Mutating an antibody Fv against a DUF1874 domain-containing protein

The target is a DUF1874 domain-containing protein: MKYLLNSAVITTPGVYEYRLITPKQAREWYSNDVISTIGYEETASALSLLLGHPVAVNRITIKMNRGDEALVFRLVLPPGSPRIDPKDKGQIMQHVNAGHWELGLLRKIGE

The starting Fv is: VH: DVQLQESGPSLVKPSQTLSLTCSVTGDSITNGFWSWIRKFPGNRLEYMGYVGINDIKYYNPSLKSRISITRDTSKNQYYLDLNSVTTEDTATYYCANDLFDYWGQGTLVTVSA VL: DIVLTQSPATLSVTPGNSVSLSCRASQSVYSVLHWYQQKSHESPRLLIKYASERLSGIPSRFSGSGSGTDFTLSINSVETEDFGMYFCQQSLTRPYTFGGGTKLEIK

Modelled complex:
Amino acid sequence: MKYLLNSAVITTPGVYEYRLITPKQAREWYSNDVISTIGYEETASALSLLLGHPVAVNRITIKMNRGDEALVFRLVLPPGSPRIDPKDKGQIMQHVNAGHWELGLLRKIGE
Amino acid sequence: DVQLQESGPSLVKPSQTLSLTCSVTGDSITNGFWSWIRKFPGNRLEYMGYVGINDIKYYNPSLKSRISITRDTSKNQYYLDLNSVTTEDTATYYCANDLFDYWGQGTLVTVSA
Amino acid sequence: DIVLTQSPATLSVTPGNSVSLSCRASQSVYSVLHWYQQKSHESPRLLIKYASERLSGIPSRFSGSGSGTDFTLSINSVETEDFGMYFCQQSLTRPYTFGGGTKLEIK
């Protein structure tokens, strides 16, 4: 299964491979069967801009099985930045436009 | 307030290309996703595809290589081209935005000899 | 493709009564399911997004419920303006798909 995640929160034990990727690599990875787990519309909008495809809002918890992959989006704020409200689209989009984010590919490779 | 309006021919002959235009007012199409959906006789709806940010496209595999969706951001318009049509492509064609909360009024296209 | 099956195909109701319309998915769509109304000679109108979120301007007599594979659109005290077609639609995975519709008609 393929997922979209906001932040790399691993809830099942196992062996995982994680590497940073570019938006171009993320778009090449993206397929029709990717399941969003993005919980806020504002985050979904930000990721859709980087990914170039619509991102559904789907507030769920998943358990990854071996062979599952996830595209992980996370904001990476400059040192000393105040906390941001995940529902404040203006704050999120300011950071996205400033390049204060990462995309990563998470793959469960073992139990 | 966003408004979408379809335009194009209402009659197309079999084997020709069906070409439609969606004109969008009240918002820029540059940073959105813009869809085509059709409704067959008998009330069956089919999602056809979209064109979106950075001209990235998605097409329903049921339409294979027959479909093309393009945009012109300077005119705030996007387009549907459906090649090699048959009578089975007779439908009402709608344009719609992302999340499908704004739709055009629809245009009936009949494919007939 | 995810198949959405709506039932009943036609629902006859006297205004003032309440109804429930069913949508069943061939596999889980979680809550990424939406409801539309389409009256004669009009385009579809989005009523409910993400299973239960009513859009602004939609009367409170409309409500949605369900998750996974079973979804319900409820209309409390049906009004004459509510007659028409109702469609469910999933946007979890591509291609996005629609149900076959339920026709709500006057009894």

All structures and binding outcomes here come from computation, not from experiment.

Round 1 makes H:Asn54Phe + L:Thr93Ile (H: and L: mark the binder's heavy and light chains, each numbered sequentially; target residues have no prefix). H:Asn54, in CDR-H2, has no consistent partner, while L:Thr93, in CDR-L3, rests against Asp33. Predicted binding is stronger, and the pair becomes the current lead. H:Phe54 reaches Arg27, and L:Ile93 stays on Asp33. Nearby, H:Tyr58 meets Asn32, and L:Arg94 trades hydrogen bonds to Asn32 and His53 for ones to Tyr30 and the Pro54 backbone. Added packing may help, but neither mutation can be credited alone.

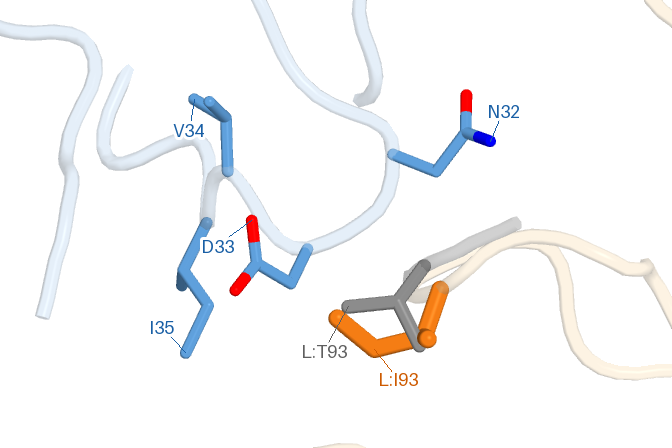
L:Thr93Ile beside Asn32, Asp33, Val34 and Ile35, with the old side chain gray, the new one orange and target residues blue. In every panel, a dashed line is a polar contact in that particular model; the description keeps to bonds found in a majority of the models.

Round 2 tries H:Tyr58Gln + L:Ser91Tyr. The CDR-H2 tyrosine lies against Asn32, and the CDR-L3 serine grazes Ala56. The pair ranks lower than the current lead and is dropped. H:Gln58 hydrogen-bonds to the Asn32 backbone and L:Tyr91 presses on Ala56, but L:Tyr30 loses Asn58 and L:Arg94 loses its hydrogen bond to target Tyr30. The disturbed neighbors may outweigh the local gains.

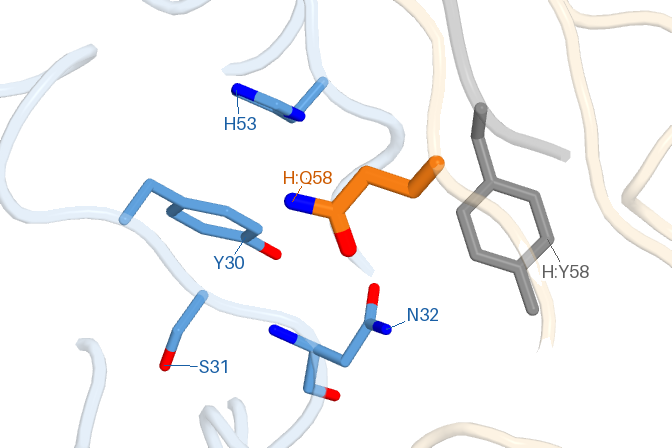
H:Tyr58Gln with target Tyr30, Ser31, Asn32 and His53.

Round 3 is H:Ile53Val, shortening a CDR-H2 side chain that sits against Leu49. It scores above the current lead and is kept. Valine retains Leu49 and adds Gly52, so a smaller hydrophobic group probably fits this spot more comfortably.

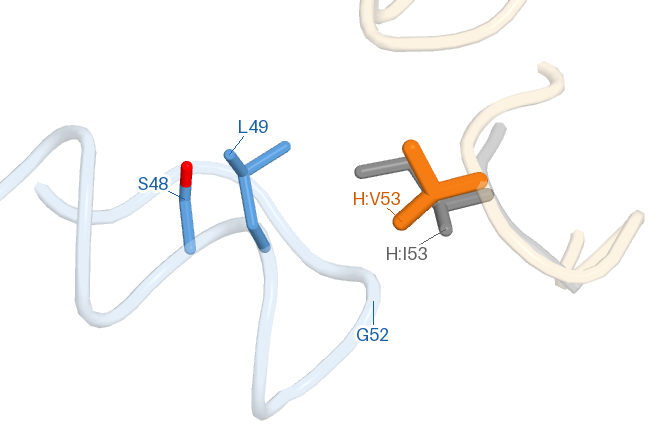
H:Ile53Val near Ser48, Leu49 and Gly52.

Round 4 makes H:Phe54Asp. In the current lead, the ring only brushes Arg27, Leu49, Leu50 and Gly52. The mutation is computed to be favorable and carries forward. H:Asp54 forms a salt bridge with Arg27 and L:Ile93 settles against Asp33, although H:Val53 eases off Gly52. Pairing with the arginine's positive charge seems to be worth more than a loosely placed ring.

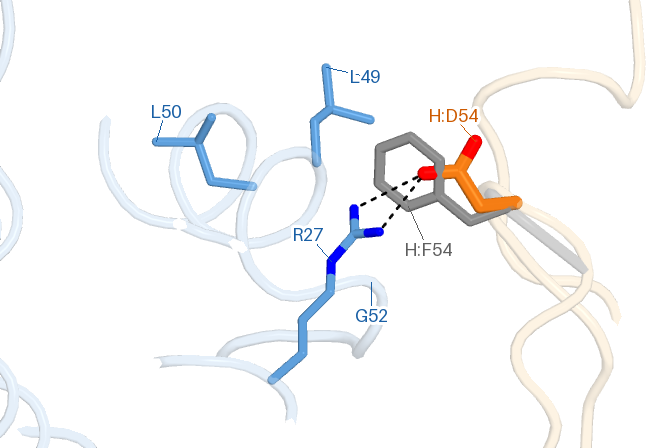
H:Phe54Asp with Arg27, Leu49, Leu50 and Gly52.

Round 5 tests L:Arg94Leu in CDR-L3. The arginine lies against target Tyr30 and Asn32 and shares a backbone-to-backbone hydrogen bond with the latter. The variant is predicted to bind worse, so arginine stays. Leucine preserves both Asn32 interactions, and L:Leu92 picks up Ile35, but the Tyr30 contact disappears. Leucine may simply be too short to reach that ring.

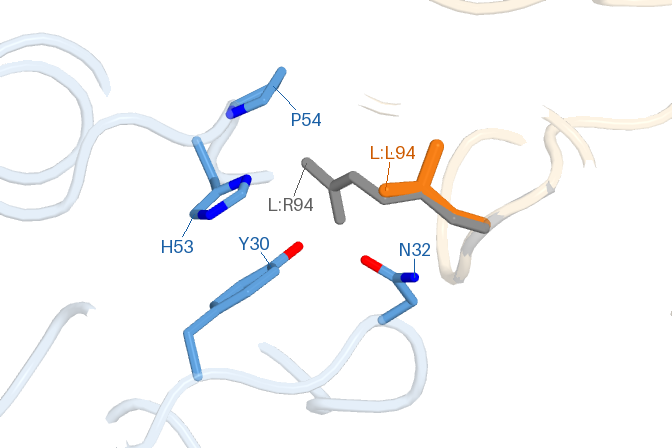
L:Arg94Leu beside target Tyr30, Asn32, His53 and Pro54.

Round 6, H:Asp54Thr, replaces the salt-bridge partner of Arg27. Predicted binding is far weaker, and the aspartate is retained. Threonine merely skims Leu49 and Gly52, and L:Ile93 comes off Asp33. A neutral side chain cannot supply the charge pair, which likely explains why both threonine and phenylalanine trail aspartate here.

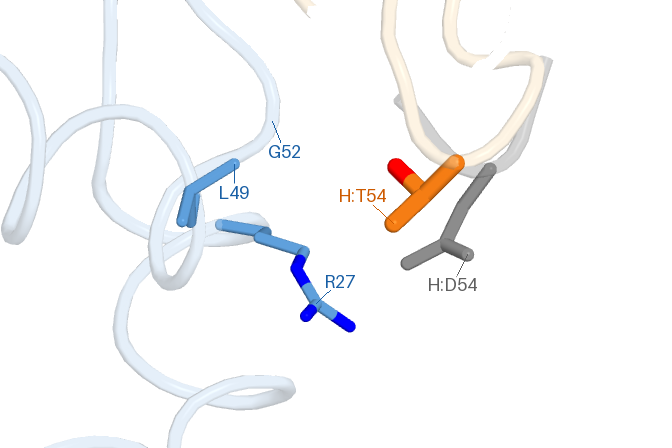
H:Asp54Thr near Arg27, Leu49 and Gly52.

Round 7 combines H:Tyr50Arg + H:Ile56Val in CDR-H2. The tyrosine hydrogen-bonds to His53 and leans on Pro54, while the isoleucine covers Arg27, Gly52 and His53. This design scores far below the current lead and is discarded. Its bound arrangement cannot be modelled reliably, so there are no new contacts to interpret. Altering two residues that both meet His53 could be responsible, but their effects cannot be separated.

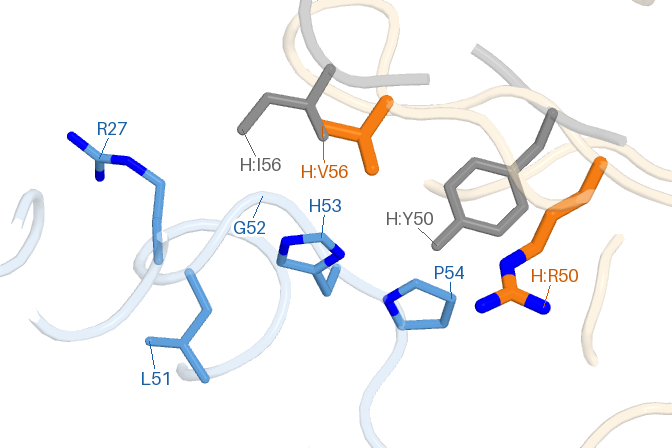
H:Tyr50Arg + H:Ile56Val with Arg27, Leu51, Gly52, His53 and Pro54.

Round 8 moves to CDR-L1 with L:Ser31Val, where the serine makes only glancing contact with Asn58. It ranks lower and is not kept. Valine finds no steady partner on the target. So small a change in contacts does not really explain the result.

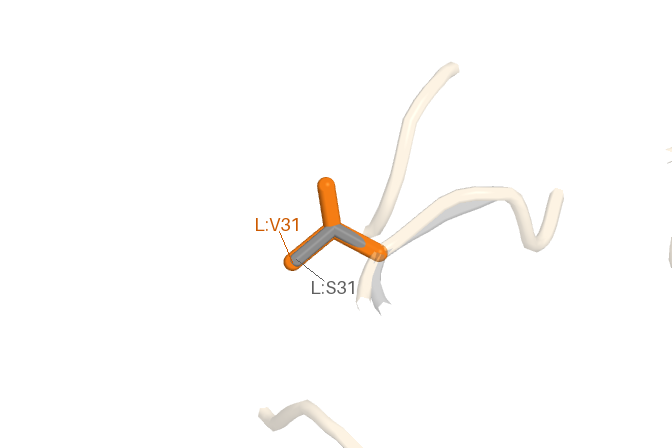
L:Ser31Val, with no target residue close enough to be drawn.

Round 9 pairs H:Ile56Val + L:Ile93Arg. The heavy-chain isoleucine touches Arg27, Gly52 and His53, and the light-chain one touches Asp33. The combination is computed to be unfavorable, leaving the current lead in place. H:Val56 holds only Gly52, and L:Arg93 lies against Asp33 without forming a salt bridge. Next door, L:Arg94 loses its packing against target Tyr30 and Asn32, and its backbone hydrogen bonding changes. Either the shorter reach of valine or the disturbed CDR-L3 could account for the drop.

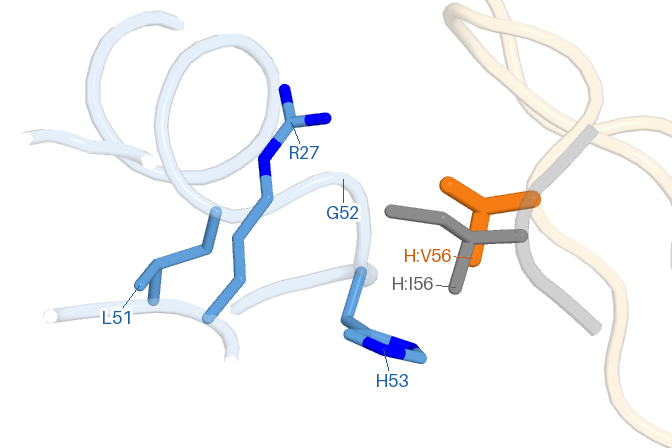
H:Ile56Val beside Arg27, Leu51, Gly52 and His53.

Round 10 is L:Arg94Ala, at the residue that spans target Tyr30 and Asn32. Predicted binding is weaker, and the mutation is set aside. Alanine hardly reaches Asn32, the backbone hydrogen bond is gone, and L:Ile93 shifts from Asp33 to join L:Leu92 on Ile35. Together with the leucine result, this suggests that arginine's long side chain matters for reaching Tyr30 and that contacts with Ile35 are no substitute.

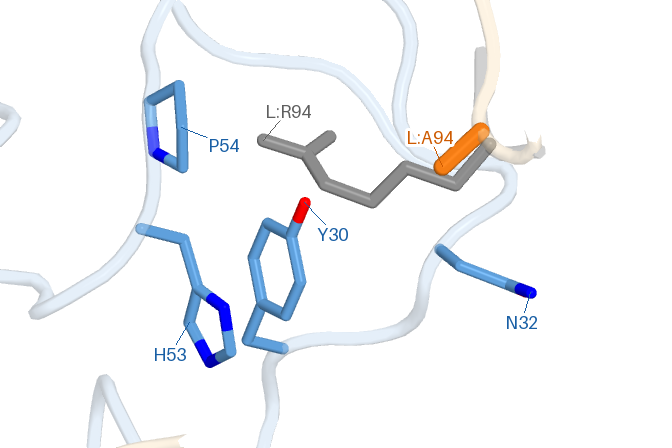
L:Arg94Ala with target Tyr30, Asn32, His53 and Pro54.

Round 11 tries L:Tyr50Met in CDR-L2, where the tyrosine sits against Val57 and hydrogen-bonds to its backbone. The variant scores below the current lead, so tyrosine remains. Methionine only grazes Val57. It has neither the hydroxyl nor the flat ring, and either loss could matter.

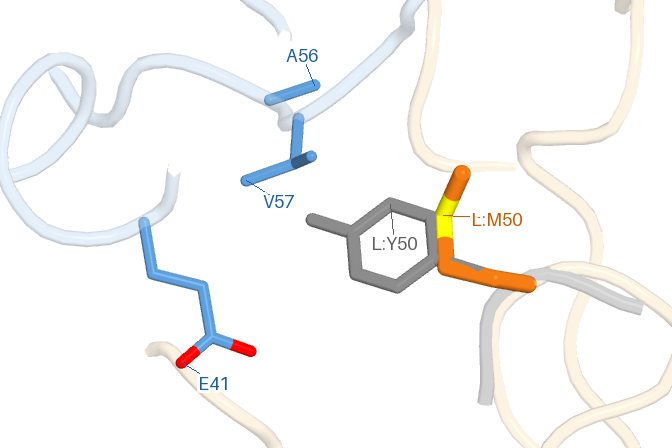
L:Tyr50Met near Glu41, Ala56 and Val57.

Round 12 makes H:Val53Asn. By now the valine is in only light contact with Arg27, Leu49 and Gly52. The design is predicted to bind worse and is dropped. Asparagine touches Ser48 and Leu49 just as lightly, so the contacts say little. One possibility is that a polar amide gives up water beside Leu49 without gaining a hydrogen bond in return.

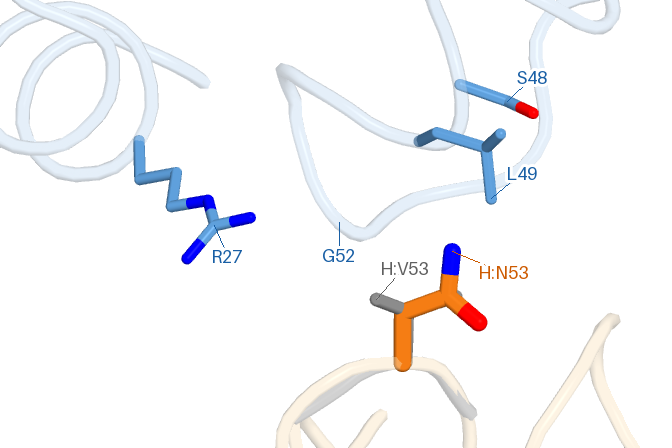
H:Val53Asn with Arg27, Ser48, Leu49 and Gly52.

Round 13 introduces L:Leu92Trp in CDR-L3, where leucine brushes Val34, Ile35 and Asn58. It ranks far lower, and leucine stays. Tryptophan does pack against Ile35 and Asn58, but L:Val32 moves from Asn58 to Ala56, L:Ile93 loses Asp33 and H:Ile56 loses His53. Losses on both chains suggest that the bulky indole nudges the whole Fv out of position.

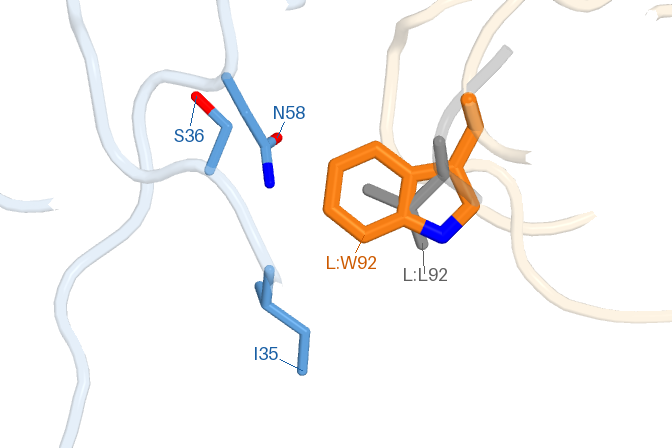
L:Leu92Trp beside Ile35, Ser36 and Asn58.

Round 14, H:Tyr50Phe, removes just the hydroxyl from the residue that hydrogen-bonds to His53 and rests on Pro54. Predicted binding is much weaker, so the current lead stands. The ring still meets Pro54, but the hydrogen bond is gone, H:Ile56 loses His53 and L:Arg94 loses target Tyr30. That bond probably helps align the surrounding interface, which would also fit round 7.

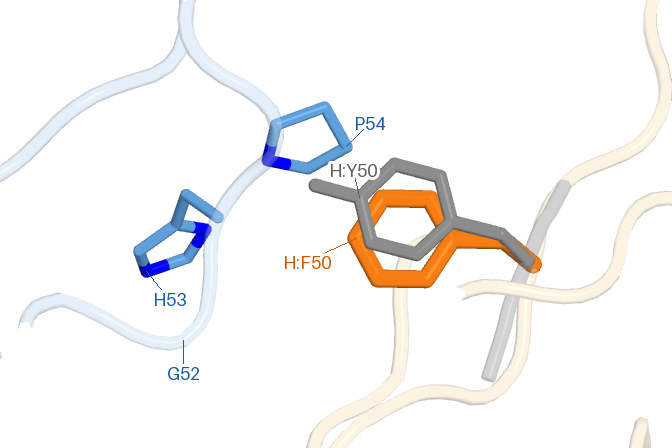
H:Tyr50Phe with Gly52, His53 and Pro54.

Round 15 tests H:Ile56Phe, at the side chain covering Arg27, Gly52 and His53. The mutation is computed to be unfavorable and is not adopted. Phenylalanine keeps Arg27 and Gly52 but misses His53, as valine did in round 9. Isoleucine's shape appears to suit this patch better than extra bulk does.

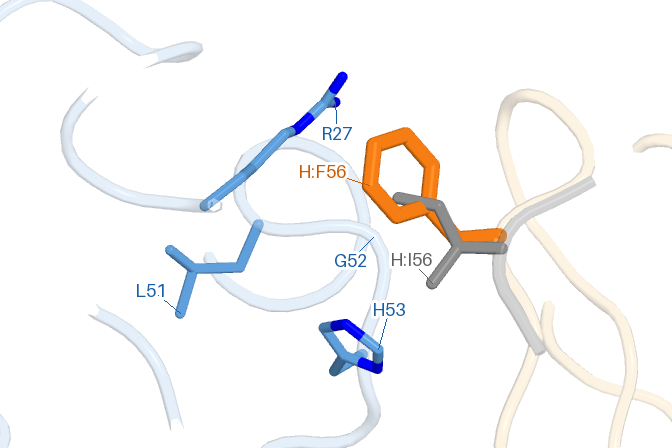
H:Ile56Phe near Arg27, Leu51, Gly52 and His53.

The best design overall is the one from round 4, which carries H:Ile53Val + H:Asn54Asp + L:Thr93Ile and is predicted to bind far better than the start, with a confidently modelled interface.

Its sequence is: VH: DVQLQESGPSLVKPSQTLSLTCSVTGDSITNGFWSWIRKFPGNRLEYMGYVGVDDIKYYNPSLKSRISITRDTSKNQYYLDLNSVTTEDTATYYCANDLFDYWGQGTLVTVSA VL: DIVLTQSPATLSVTPGNSVSLSCRASQSVYSVLHWYQQKSHESPRLLIKYASERLSGIPSRFSGSGSGTDFTLSINSVETEDFGMYFCQQSLIRPYTFGGGTKLEIK

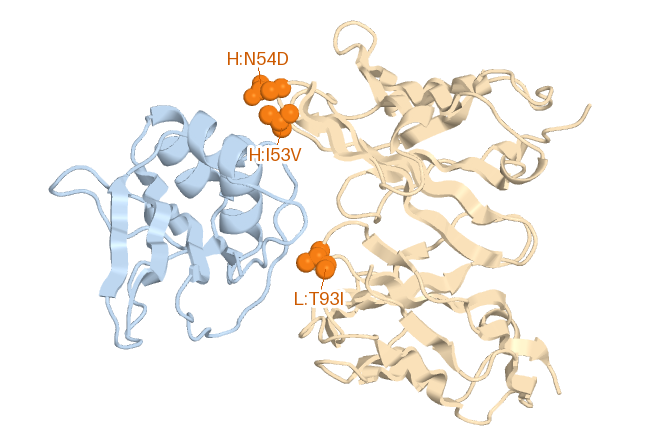
The final complex, with the target pale blue, the binder pale orange and side chains that differ from the start as orange spheres.

On the heavy chain, the predictions favor a negative charge at H:54 to pair with Arg27, a small hydrophobic residue at H:53 beside Leu49, and tyrosine at H:50 with its hydroxyl on His53. They also prefer isoleucine at H:56, bridging Arg27 and His53. On the light chain, they favor arginine at L:94 across target Tyr30 and Asn32, and tyrosine at L:50 on Val57. L:Ile93 and H:Tyr58 meet Asp33 and Asn32 respectively, but neither position was changed alone.

Other modelled contacts are untested: H:Phe33 on Ser48 and the Gly52 to Pro54 loop, L:Tyr30 on Asn58 and Ile60, and L:Val32 on Asn58. So are the salt bridges from L:Lys49 to Glu41 and from L:Glu53 to Arg59, though L:Glu53 also sits near the like-charged Glu41.

Above all, the predictions argue against removing the H:50 hydroxyl, neutralizing H:54 or crowding L:92 with tryptophan. They favor a close match of charge and shape that leaves the existing contacts around His53 and Asn32 intact.